The target is the TnpV protein from Bacillota, whose sequence, possibly one domain of the whole, is: MKIKYHKVGDYYYPNLEINKDKVHLSKYGRMKLIFMKEYQKGLYFKLLSTNELNNYLQTIDVEASELYDQLLVDFKKKRNITGNMKEKNQMLWIQEMNNVEICIDELIKNEVIYA
The binder is a nanobody, numbered sequentially along the chain shown, and it starts as: QVQLVESGGGLVQAGGSLRLSCAASGIIFMTYRMGWYRQAPGKERELVAGIGLLGGITYYADSVKGRFTISRDNAKNTVYLQMNSLKPEDTAVYYCAASRTLDGSNAYWGQGTQVTVSS

This is the structural model for those sequences.
């Protein structure tokens, strides 16, 4: 993906080359929007008035989603969650996967979204 | 306690190269966006390069595009700035910054490292 940037104040944001008619925020992007509207009103209205809101939210959404995927790989490795475990004890595998996904979700919420 | 410690600055001839490093402690490094800023005497501080959480998203000021490369090593809690084809106008104090936000608000700052490029 070829990423272009634009300046907002002293900082630069990537312009994600996405089709506006097909802009979809995942869970994290939608959570950030809700958080901004309630707790970051100044930033929200600034980005809305400059037509930068969608690009900002998509950037957060992409970063959070990529972080989720990397953390999932890391946690599975650290906790030795394998395909062999799934074959030999599917209930244990499901429980371990659920625990990992909950931990990752809380970390992303607290460190990335609600920041 | 959050600390950002820059290193790698120095005196170099025009056309030369330097590699800056910034070691971070006291933060969950992979959840912070990192940036390099510079400030020359009598000028405003400017963002030179920025890098997203996992390094997939980068930013470069027009004046350094093609010459500077930002990178990060999340295992070492370190961000780097490789500076090639240096020019006298690159002379400045270079600062490392860490922020949870895309706009860099509430950033933590390092103490800075001097880069001097002689003609």
């Amino acid at each position: 993906m070829k990423i272009k940037y634009h300046k907002v104040g002293d900082y630069y944001y990537p312009n994600l080359e996405i089709n506006k008619d097909k802009v979809h925020l995942s869970k994290y992007g939608r959570m950030k929007l809700i958080f901004m509207k309630e707790y970051q009103k100044g930033l929200y209205f600034k980005l809305l008035s400059t037509n930068e809101l969608n690009n900002y939210l998509q950037t957060i959404d992409v970063e959070a989603s990529e972080l989720y995927d990397q953390l999932l790989v890391d946690f599975k490795k650290k906790r030795n969650i394998t395909g062999n475990m799934k074959e030999k004890n599917q209930m244990l595998w499901i429980q371990e996967m659920n625990n990992v996904e909950i931990c990752i979700d809380e970390l992303i919420k607290n460190e990335v979204i609600y920041a | 306690q959050v600390q950002l410690v820059e290193s790698g600055g120095g005196l170099v001839q025009a056309g030369g190269s330097l590699r800056l490093s910034c070691a971070a402690s006291g933060i969950i490094f992979m959840t912070y966006r990192m940036g390099w800023y510079r400030q020359a005497p009598g000028k405003e501080r400017e963002l030179v390069a920025g890098i997203g959480l996992l390094g997939g998203i980068t930013y470069y000021a027009d004046s350094v595009k093609g010459r500077f490369t930002i990178s990060r090593d999340n295992a070492k809690n370190t961000v780097y700035l490789q500076m090639n084809s240096l020019k006298p106008e690159d002379t400045a104090v270079y600062y490392c910054a860490a922020s949870r936000t895309l706009d860099g608000s509430n950033a933590y700052w390092g103490q800075g490292t001097q880069v001097t490029v002689s003609s």
Every structure and every outcome below is computed, not measured: each variant is judged from a predicted model of the complex and the score given to its interface, so whether any of them really binds is unknown.

The first variant carries two mutations, Y59F in CDR2 and L102H in CDR3, and is predicted to be severely damaging. In the starting design, Y59 packs against the target's Y5 and Y12, while L102 sits among the target's Y13, Y56, T59 and I60. With both changes the model no longer places the binder reliably, so no new contacts can be read. A likely contributor is the polar ring of histidine, which replaces a purely nonpolar side chain at 102, but the pair is not separated. The starting design remains the running best.

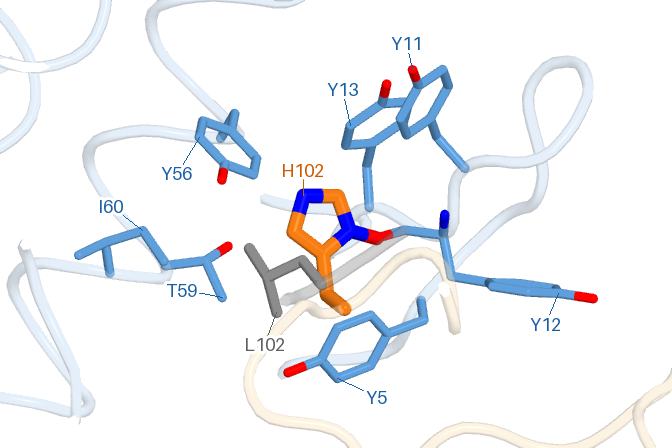
L102H near the target's Y13, Y56, T59 and I60, with the old side chain in gray, the new one in orange and the target's residues in blue. Each close-up shows one of several predicted models, with close polar atoms joined by dashes; only those that persist from model to model count as bonds in the text.

Two CDR3 mutations, L102F and S105I, come next, and together they are inferior by the score, though less drastically. F102 still packs on the target's Y56 and T59 and now reaches E63, but it loses Y13 and I60. S105 makes only slight contact with the target's Y11, and I105 makes none that lasts. R100 gains a hydrogen bond to the backbone of the target's E111, which does not rescue the variant. Phenylalanine is bulkier than leucine and may fit this site less well. The running best is unchanged.

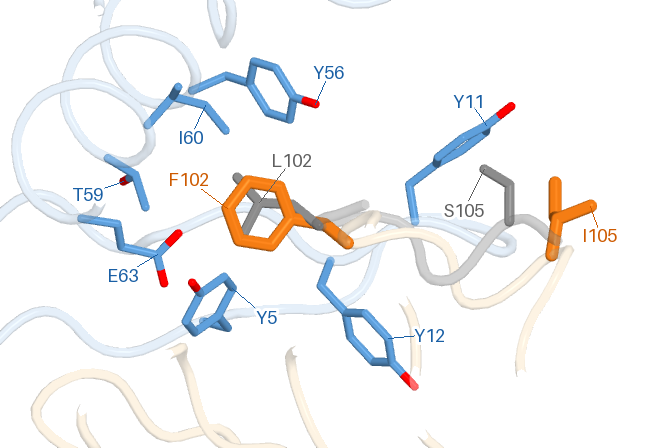
L102F and S105I, drawn with the target's Y11, Y56, T59, I60 and E63.

The variant with R100L and G104R, both in CDR3, is predicted to be severely damaging. Before the change, R100 forms a salt bridge with the target's E111 and also packs on A115, whereas G104 only grazes Y11. Afterward the predicted pose is too uncertain to interpret. Leucine carries no charge to pair with E111, which probably accounts for part of the loss; what R104 contributes cannot be told. Neither mutation is kept.

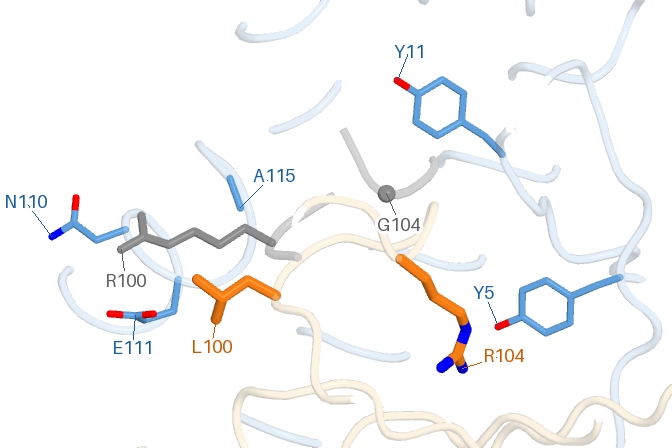
R100L and G104R, drawn with the target's Y11, N110, E111 and A115.

L54M and G56T, both in CDR2, are predicted to be advantageous as a pair. M54 keeps the contacts of L54, packing on the target's E66, L67 and Q70. At position 56 the interface changes more: glycine scarcely meets the target's I3, while T56 packs on E66 and forms a hydrogen bond with it. Threonine brings a polar side chain where glycine has none, so it may supply much of the gain, although the two mutations are never tested apart. Both are carried forward in the new running best.

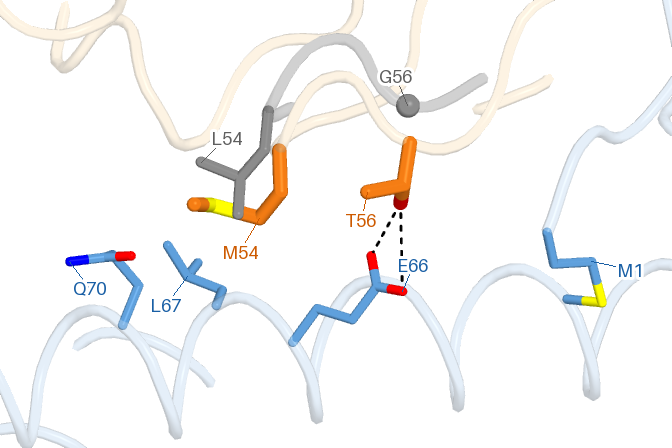
L54M and G56T beside the target's M1, E66, L67 and Q70.

On that background, T31K in CDR1, L53W in CDR2 and S105M in CDR3 are combined, and the variant is far inferior by the score. T31 had packed on the target's E111 and V112. L53 had packed on E63 and V112, with its backbone hydrogen-bonded to E63, and S105 had only brushed Y11. The new model offers no dependable placement for any of the three. Tryptophan is much larger than leucine and may crowd the site at 53, but the combination hides which change matters most. The running best stands.

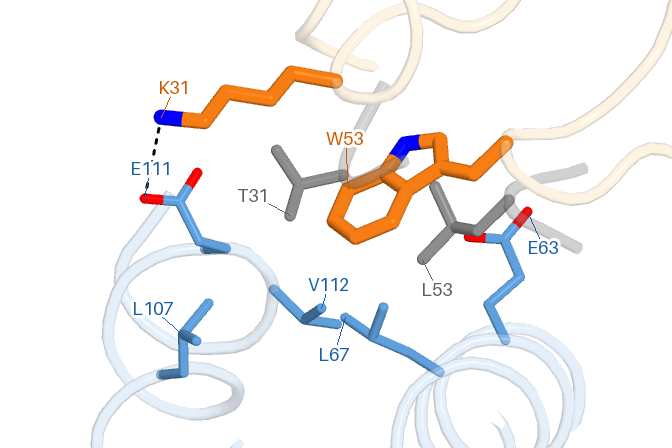
T31K and L53W, drawn with the target's E63, L67, L107, E111 and V112.

I28G in CDR1 is joined by R100W and S105N in CDR3, a trio predicted to be severely damaging. I28 packs on the target's E111, the same residue that R100 engages through its salt bridge; S105 contributes little, near Y11. None of the replacements settles into a trustworthy position. Like leucine before it, tryptophan at 100 cannot supply the positive charge that pairs with E111, a plausible reason for at least part of the failure. The running best keeps all three original residues.

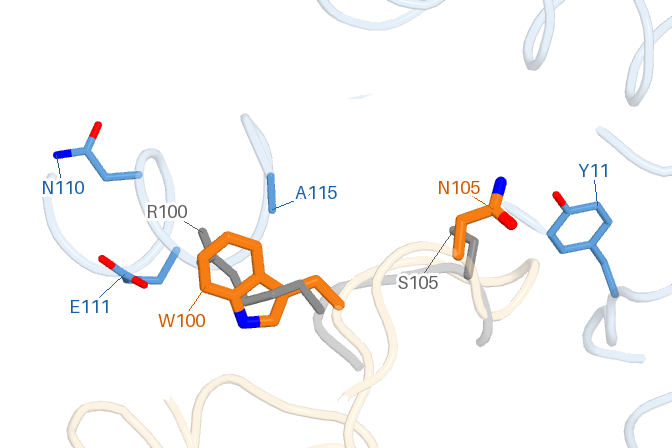
R100W and S105N, with the variant laid onto the earlier design's pose, near the target's Y11, N110, E111 and A115.

Another triple variant contains I28N and T31E in CDR1 and L102Q in CDR3. It, too, is predicted to be severely damaging. The two CDR1 residues pack on the target's E111, with T31 also touching V112, and L102 now packs on P14, Y56, T59 and I60. The modelled complex loses its definition once all three are changed. Glutamate at 31 would bring a negative charge toward the negative E111, so repulsion may play a part, but no single mutation can be blamed. Nothing is carried forward.

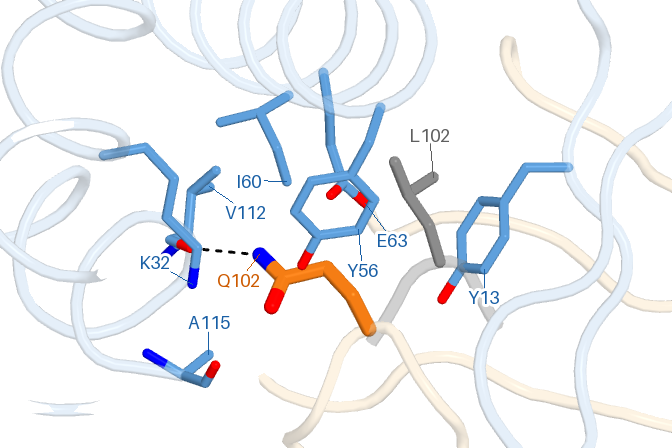
L102Q, drawn with the target's Y13, Y56, I60, E63 and V112 among its surroundings.

With R33K in CDR1, Y59F in CDR2 and L102Q in CDR3, the variant is again far inferior by the score. R33 forms a salt bridge with the target's E63, Y59 packs on Y5, and L102 keeps its contacts with P14, Y56, T59 and I60. None of these can be traced in the new model. Lysine preserves the positive charge at 33, so charge loss there is not the explanation; the polar glutamine at 102, among largely nonpolar contacts, is a more likely contributor. The running best does not change.

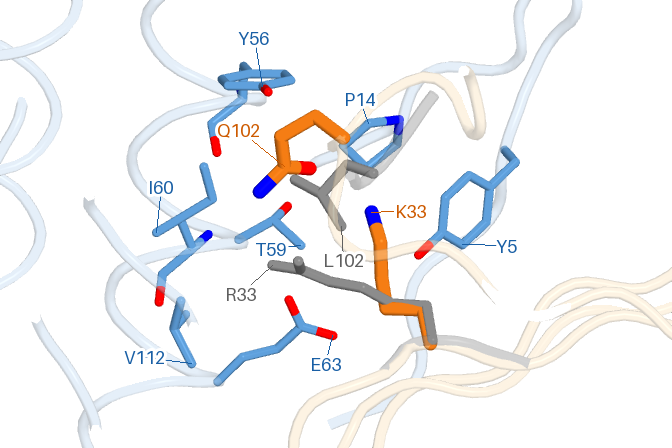
R33K and L102Q, with the variant laid onto the earlier design's pose, near the target's Y56, T59, I60, E63 and V112.

A single CDR3 mutation, D103E, follows, and it is predicted to be advantageous. D103 makes only light contact with the target's Y11, Y12 and Y13. E103 packs on Y11 and forms a hydrogen bond with Y56. Glutamate has the same charge as aspartate but a longer side chain, and that extra length probably lets it reach a partner that aspartate does not. Because nothing else changes, the gain belongs to this mutation, which joins M54 and T56 in the running best.

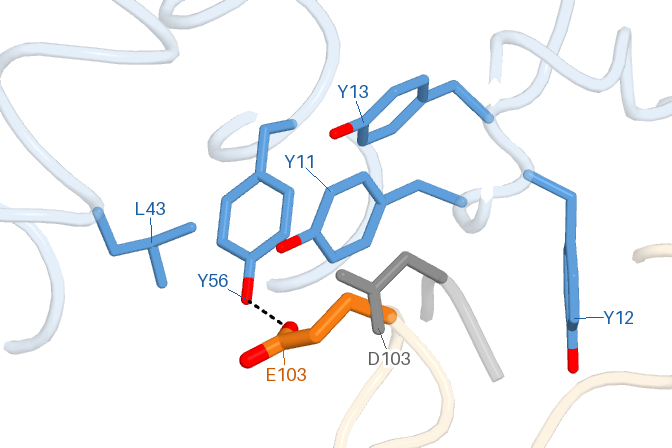
D103E, drawn with the target's Y11, Y12, Y13, L43 and Y56.

T31N in CDR1 and I57R in CDR2 make a variant predicted to be severely damaging. T31 packs on the target's E111 and V112, while I57 packs on I3, V62 and E63. After the double change, the prediction gives no pose firm enough to show where N31 or R57 goes. Arginine might have been expected to find the negative E63 attractive, so the earlier contacts alone do not explain the size of the drop. The running best retains T31 and I57.

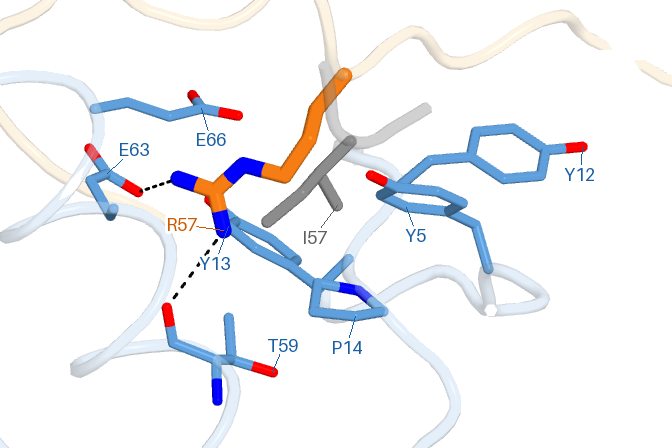
I57R, drawn with the target's Y5, P14, T59, E63 and E66 among its surroundings.

The next variant brings together T31Y in CDR1 with L102P and G104F in CDR3, and it is superior by the score. Y31 packs on the target's L67 and E111, giving up V112 for L67. P102 keeps the contacts of L102 with Y56, T59 and I60, and F104, like G104, has no lasting contact with the target. The pose shifts: R33 now also packs on E63 and E103 on Y56, while L53 loses V112 and R100 loses hydrogen bonds to the backbone of N110 and E111. The larger, aromatic side chain at 31 may help by reaching L67, but the gain cannot be divided among the three. All are carried forward.

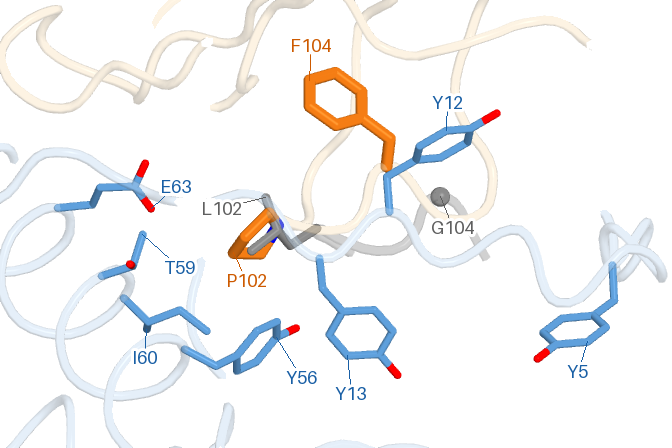
L102P and G104F, drawn with the target's Y12, Y13, Y56, T59, I60 and E63.

R33F, alone in CDR1, is predicted to be severely damaging. R33 both packs on the target's E63 and forms a salt bridge with it, and with phenylalanine in its place the model no longer settles on a convincing interface. Phenylalanine is large but uncharged, so the lost pairing with E63 is the natural inference. Since no other mutation is present, the loss can be assigned to this position. R33 stays in the running best.

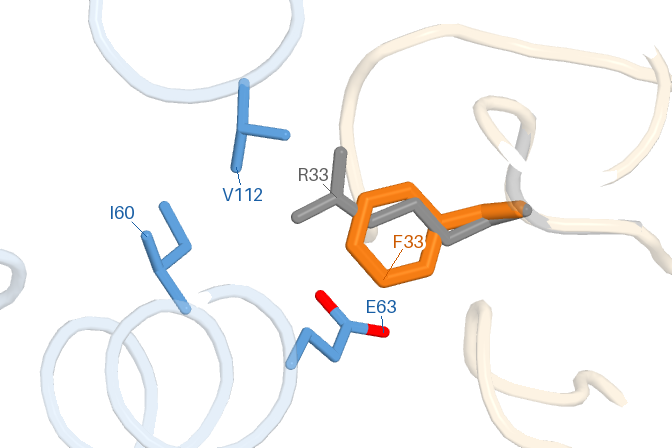
R33F, with the variant laid onto the earlier design's pose, near the target's I60, E63 and V112.

Y59A, another single mutation, in CDR2, is predicted to be tolerated, with essentially no change by the score. Y59 packs on the target's P14; in a slightly shifted pose, the much smaller A59 touches both Y5 and P14. The tyrosine ring and its hydroxyl therefore appear to contribute little here. With no advantage to justify the exchange, the running best keeps Y59.

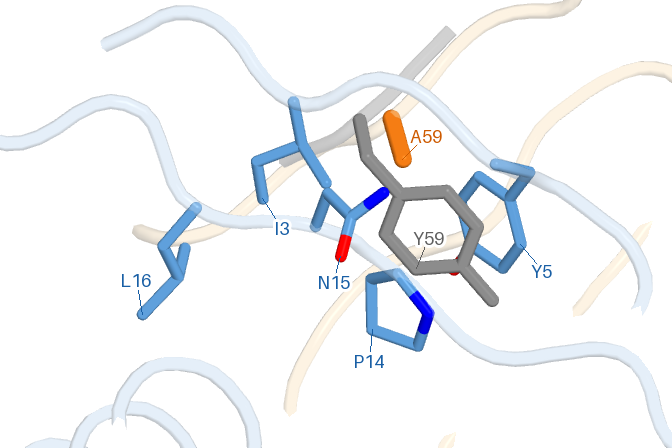
Y59A, drawn with the target's I3, Y5, P14, N15 and L16.

R33N in CDR1, G52K in CDR2 and R100E in CDR3 produce a variant far inferior by the score. Two salt bridges are at stake, R33 with the target's E63 and R100 with E111; G52 lies close to E63 but hardly contacts it. The variant's own interface cannot be read with any confidence. Asparagine is neutral and glutamate reverses the charge at 100, so the loss of both favorable pairings is a reasonable explanation, though the share of each mutation remains open. The running best is retained.

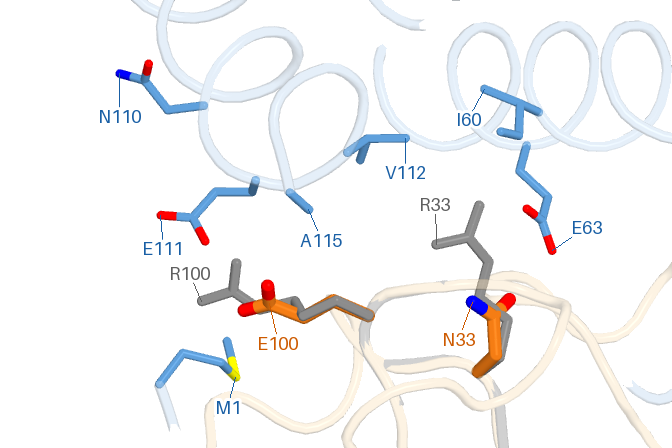
R33N and R100E, with the variant laid onto the earlier design's pose, near the target's E63, N110, E111, V112 and A115.

T58S in CDR2, combined with T101N and N106L in CDR3, is predicted to be damaging, though not severely. S58 packs on the target's Y5, and its backbone hydrogen-bonds with the backbone of K4 and Y5, where T58 had only neared N15. N101, like T101, has just a slight contact with A115. N106 had packed on M1, but L106 finds no stable partner, and I57 loses T59 as the pose shifts. The contacts gained at 58 do not offset the overall loss, and nothing in the contacts shows which mutation causes it. None is adopted.

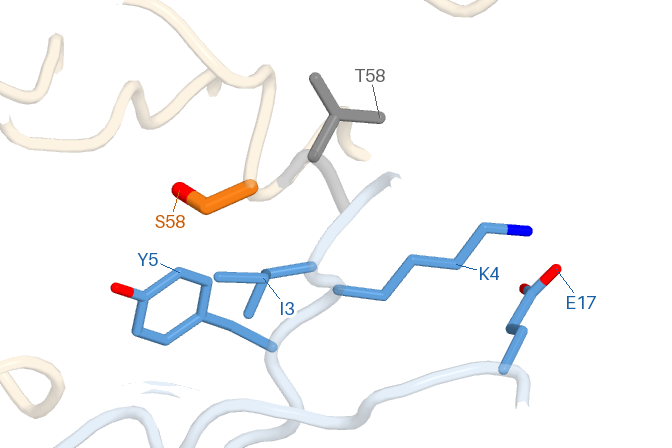
T58S, drawn with the target's I3, K4, Y5 and E17.

R100Y and P102L, both in CDR3, are predicted to be severely damaging together. R100 holds its salt bridge with the target's E111 and packs on A115; P102 packs on Y56, T59 and I60. Neither new side chain can be located reliably. Tyrosine is aromatic and polar but lacks arginine's positive charge, which again makes the lost pairing with E111 a likely factor. P102L restores the starting residue, but its separate effect on this background is unknown. The running best keeps R100 and P102.

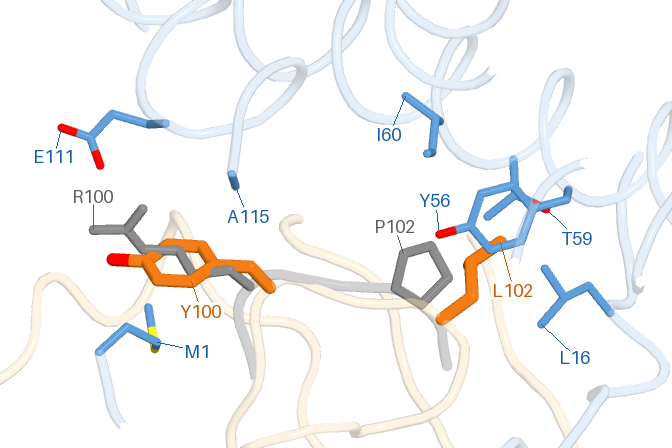
R100Y and P102L, with the variant laid onto the earlier design's pose, near the target's Y56, T59, I60, E111 and A115.

I57S, a lone CDR2 mutation, is predicted to be tolerated, leaving the score practically level. That is notable given how much contact changes: I57 packs on the target's L16, T59, V62 and E63, whereas the smaller S57 only skims V62 and E63 in a shifted pose. The contacts do not explain why so little is lost; perhaps the shift compensates. I57 remains in the running best.

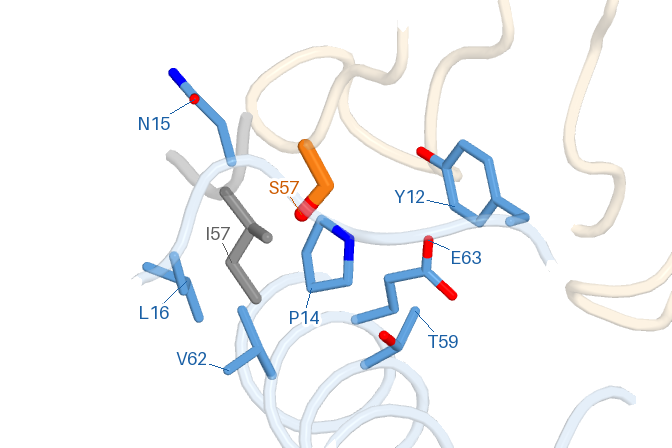
I57S, drawn with the target's L16, T59, V62 and E63 among its surroundings.

P102E, tested by itself in CDR3, is inferior by the score. P102 packs on the target's Y56, T59 and I60. E102 instead packs on V8, Y11 and Y13, hydrogen-bonds to Y13 and Y56, and makes a backbone-to-backbone hydrogen bond with D10. The pose shifts around it: R33 turns from packing on E63 to contacts with Y11 and Y13, the backbone of I51 hydrogen-bonds to Y11, R100 no longer packs on A115, and E103 no longer packs on Y11. A charged side chain probably suits the former nonpolar contacts poorly, and the new hydrogen bonds do not make up for the change. P102 is kept.

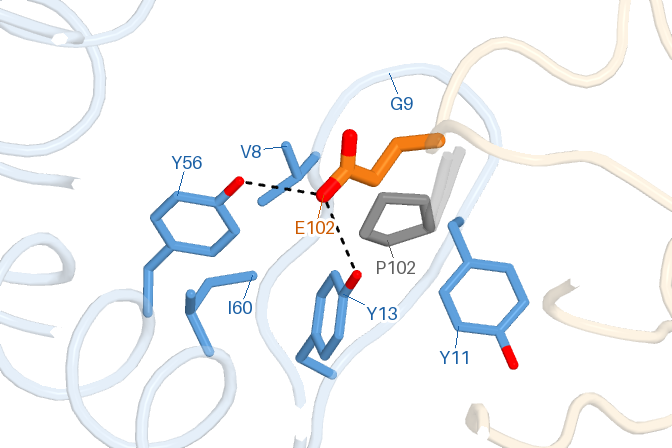
P102E, with the old binder laid onto the new pose, near the target's V8, Y11, Y13, Y56 and I60.

R33I in CDR1 is paired with N106L in CDR3, and the variant is predicted to be severely damaging. R33 had packed on and formed a salt bridge with the target's E63, and N106 had packed on M1. The resulting model is too unsure to reveal replacements for either. Isoleucine, like phenylalanine, cannot pair with E63 through charge, so the change at 33 is a likely cause, with the effect of L106 unresolved. The running best stands unaltered.

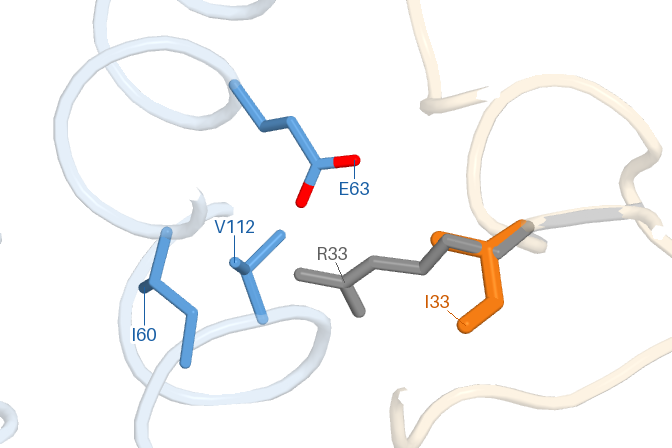
R33I, with the variant laid onto the earlier design's pose, near the target's I60, E63 and V112.

The best design overall is therefore the one carrying T31Y, L54M, G56T, L102P, D103E and G104F, predicted to be far superior to the starting nanobody: QVQLVESGGGLVQAGGSLRLSCAASGIIFMYYRMGWYRQAPGKERELVAGIGLMGTITYYADSVKGRFTISRDNAKNTVYLQMNSLKPEDTAVYYCAASRTPEFSNAYWGQGTQVTVSS

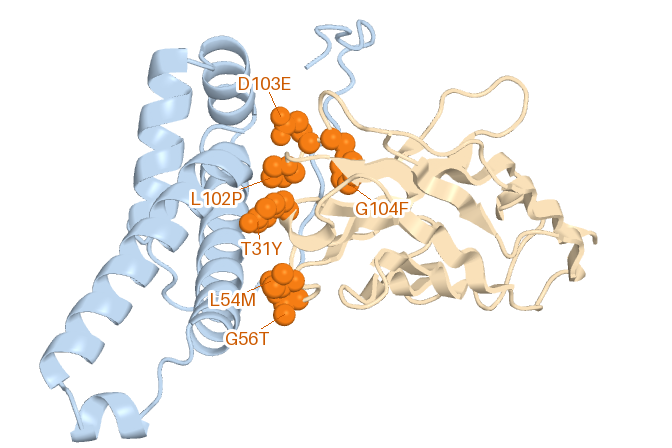
The whole final complex, with the target in pale blue, the binder in pale orange and the side chains that differ from the start as orange spheres.

The predictions favor a binder that answers this target's acidic residues with well-placed positive charge. R33 faces E63, and the severe loss on the single change to phenylalanine suggests that a charged side chain matters there; whether lysine could serve is unsettled, since it was tried only alongside other mutations. R100 faces E111, and leucine, tryptophan, tyrosine and glutamate all appear in severely damaged variants, so arginine is the safe choice, although none was tested alone. T56 adds a polar contact with E66, in a pair with M54, which packs on E66 and Q70.

Position 102, beside Y56, T59 and I60, seems to want a compact, nonpolar side chain. Leucine and proline both serve in running bests, glutamate alone is damaging, and histidine, glutamine and phenylalanine occur only in losing combinations. At 103, glutamate is favored over aspartate, with its contacts to Y11 and Y56. At 31, tyrosine belongs to an advantageous trio and packs on L67 and E111, while lysine, glutamate and asparagine appear only in failed combinations.

Positions 57 and 59 are more forgiving: serine and alanine, respectively, are tolerated, though arginine at 57 remains doubtful. Above all, the predictions advise against giving up the charge at 33, and they counsel caution about doing so at 100 or placing polar or charged groups at 102.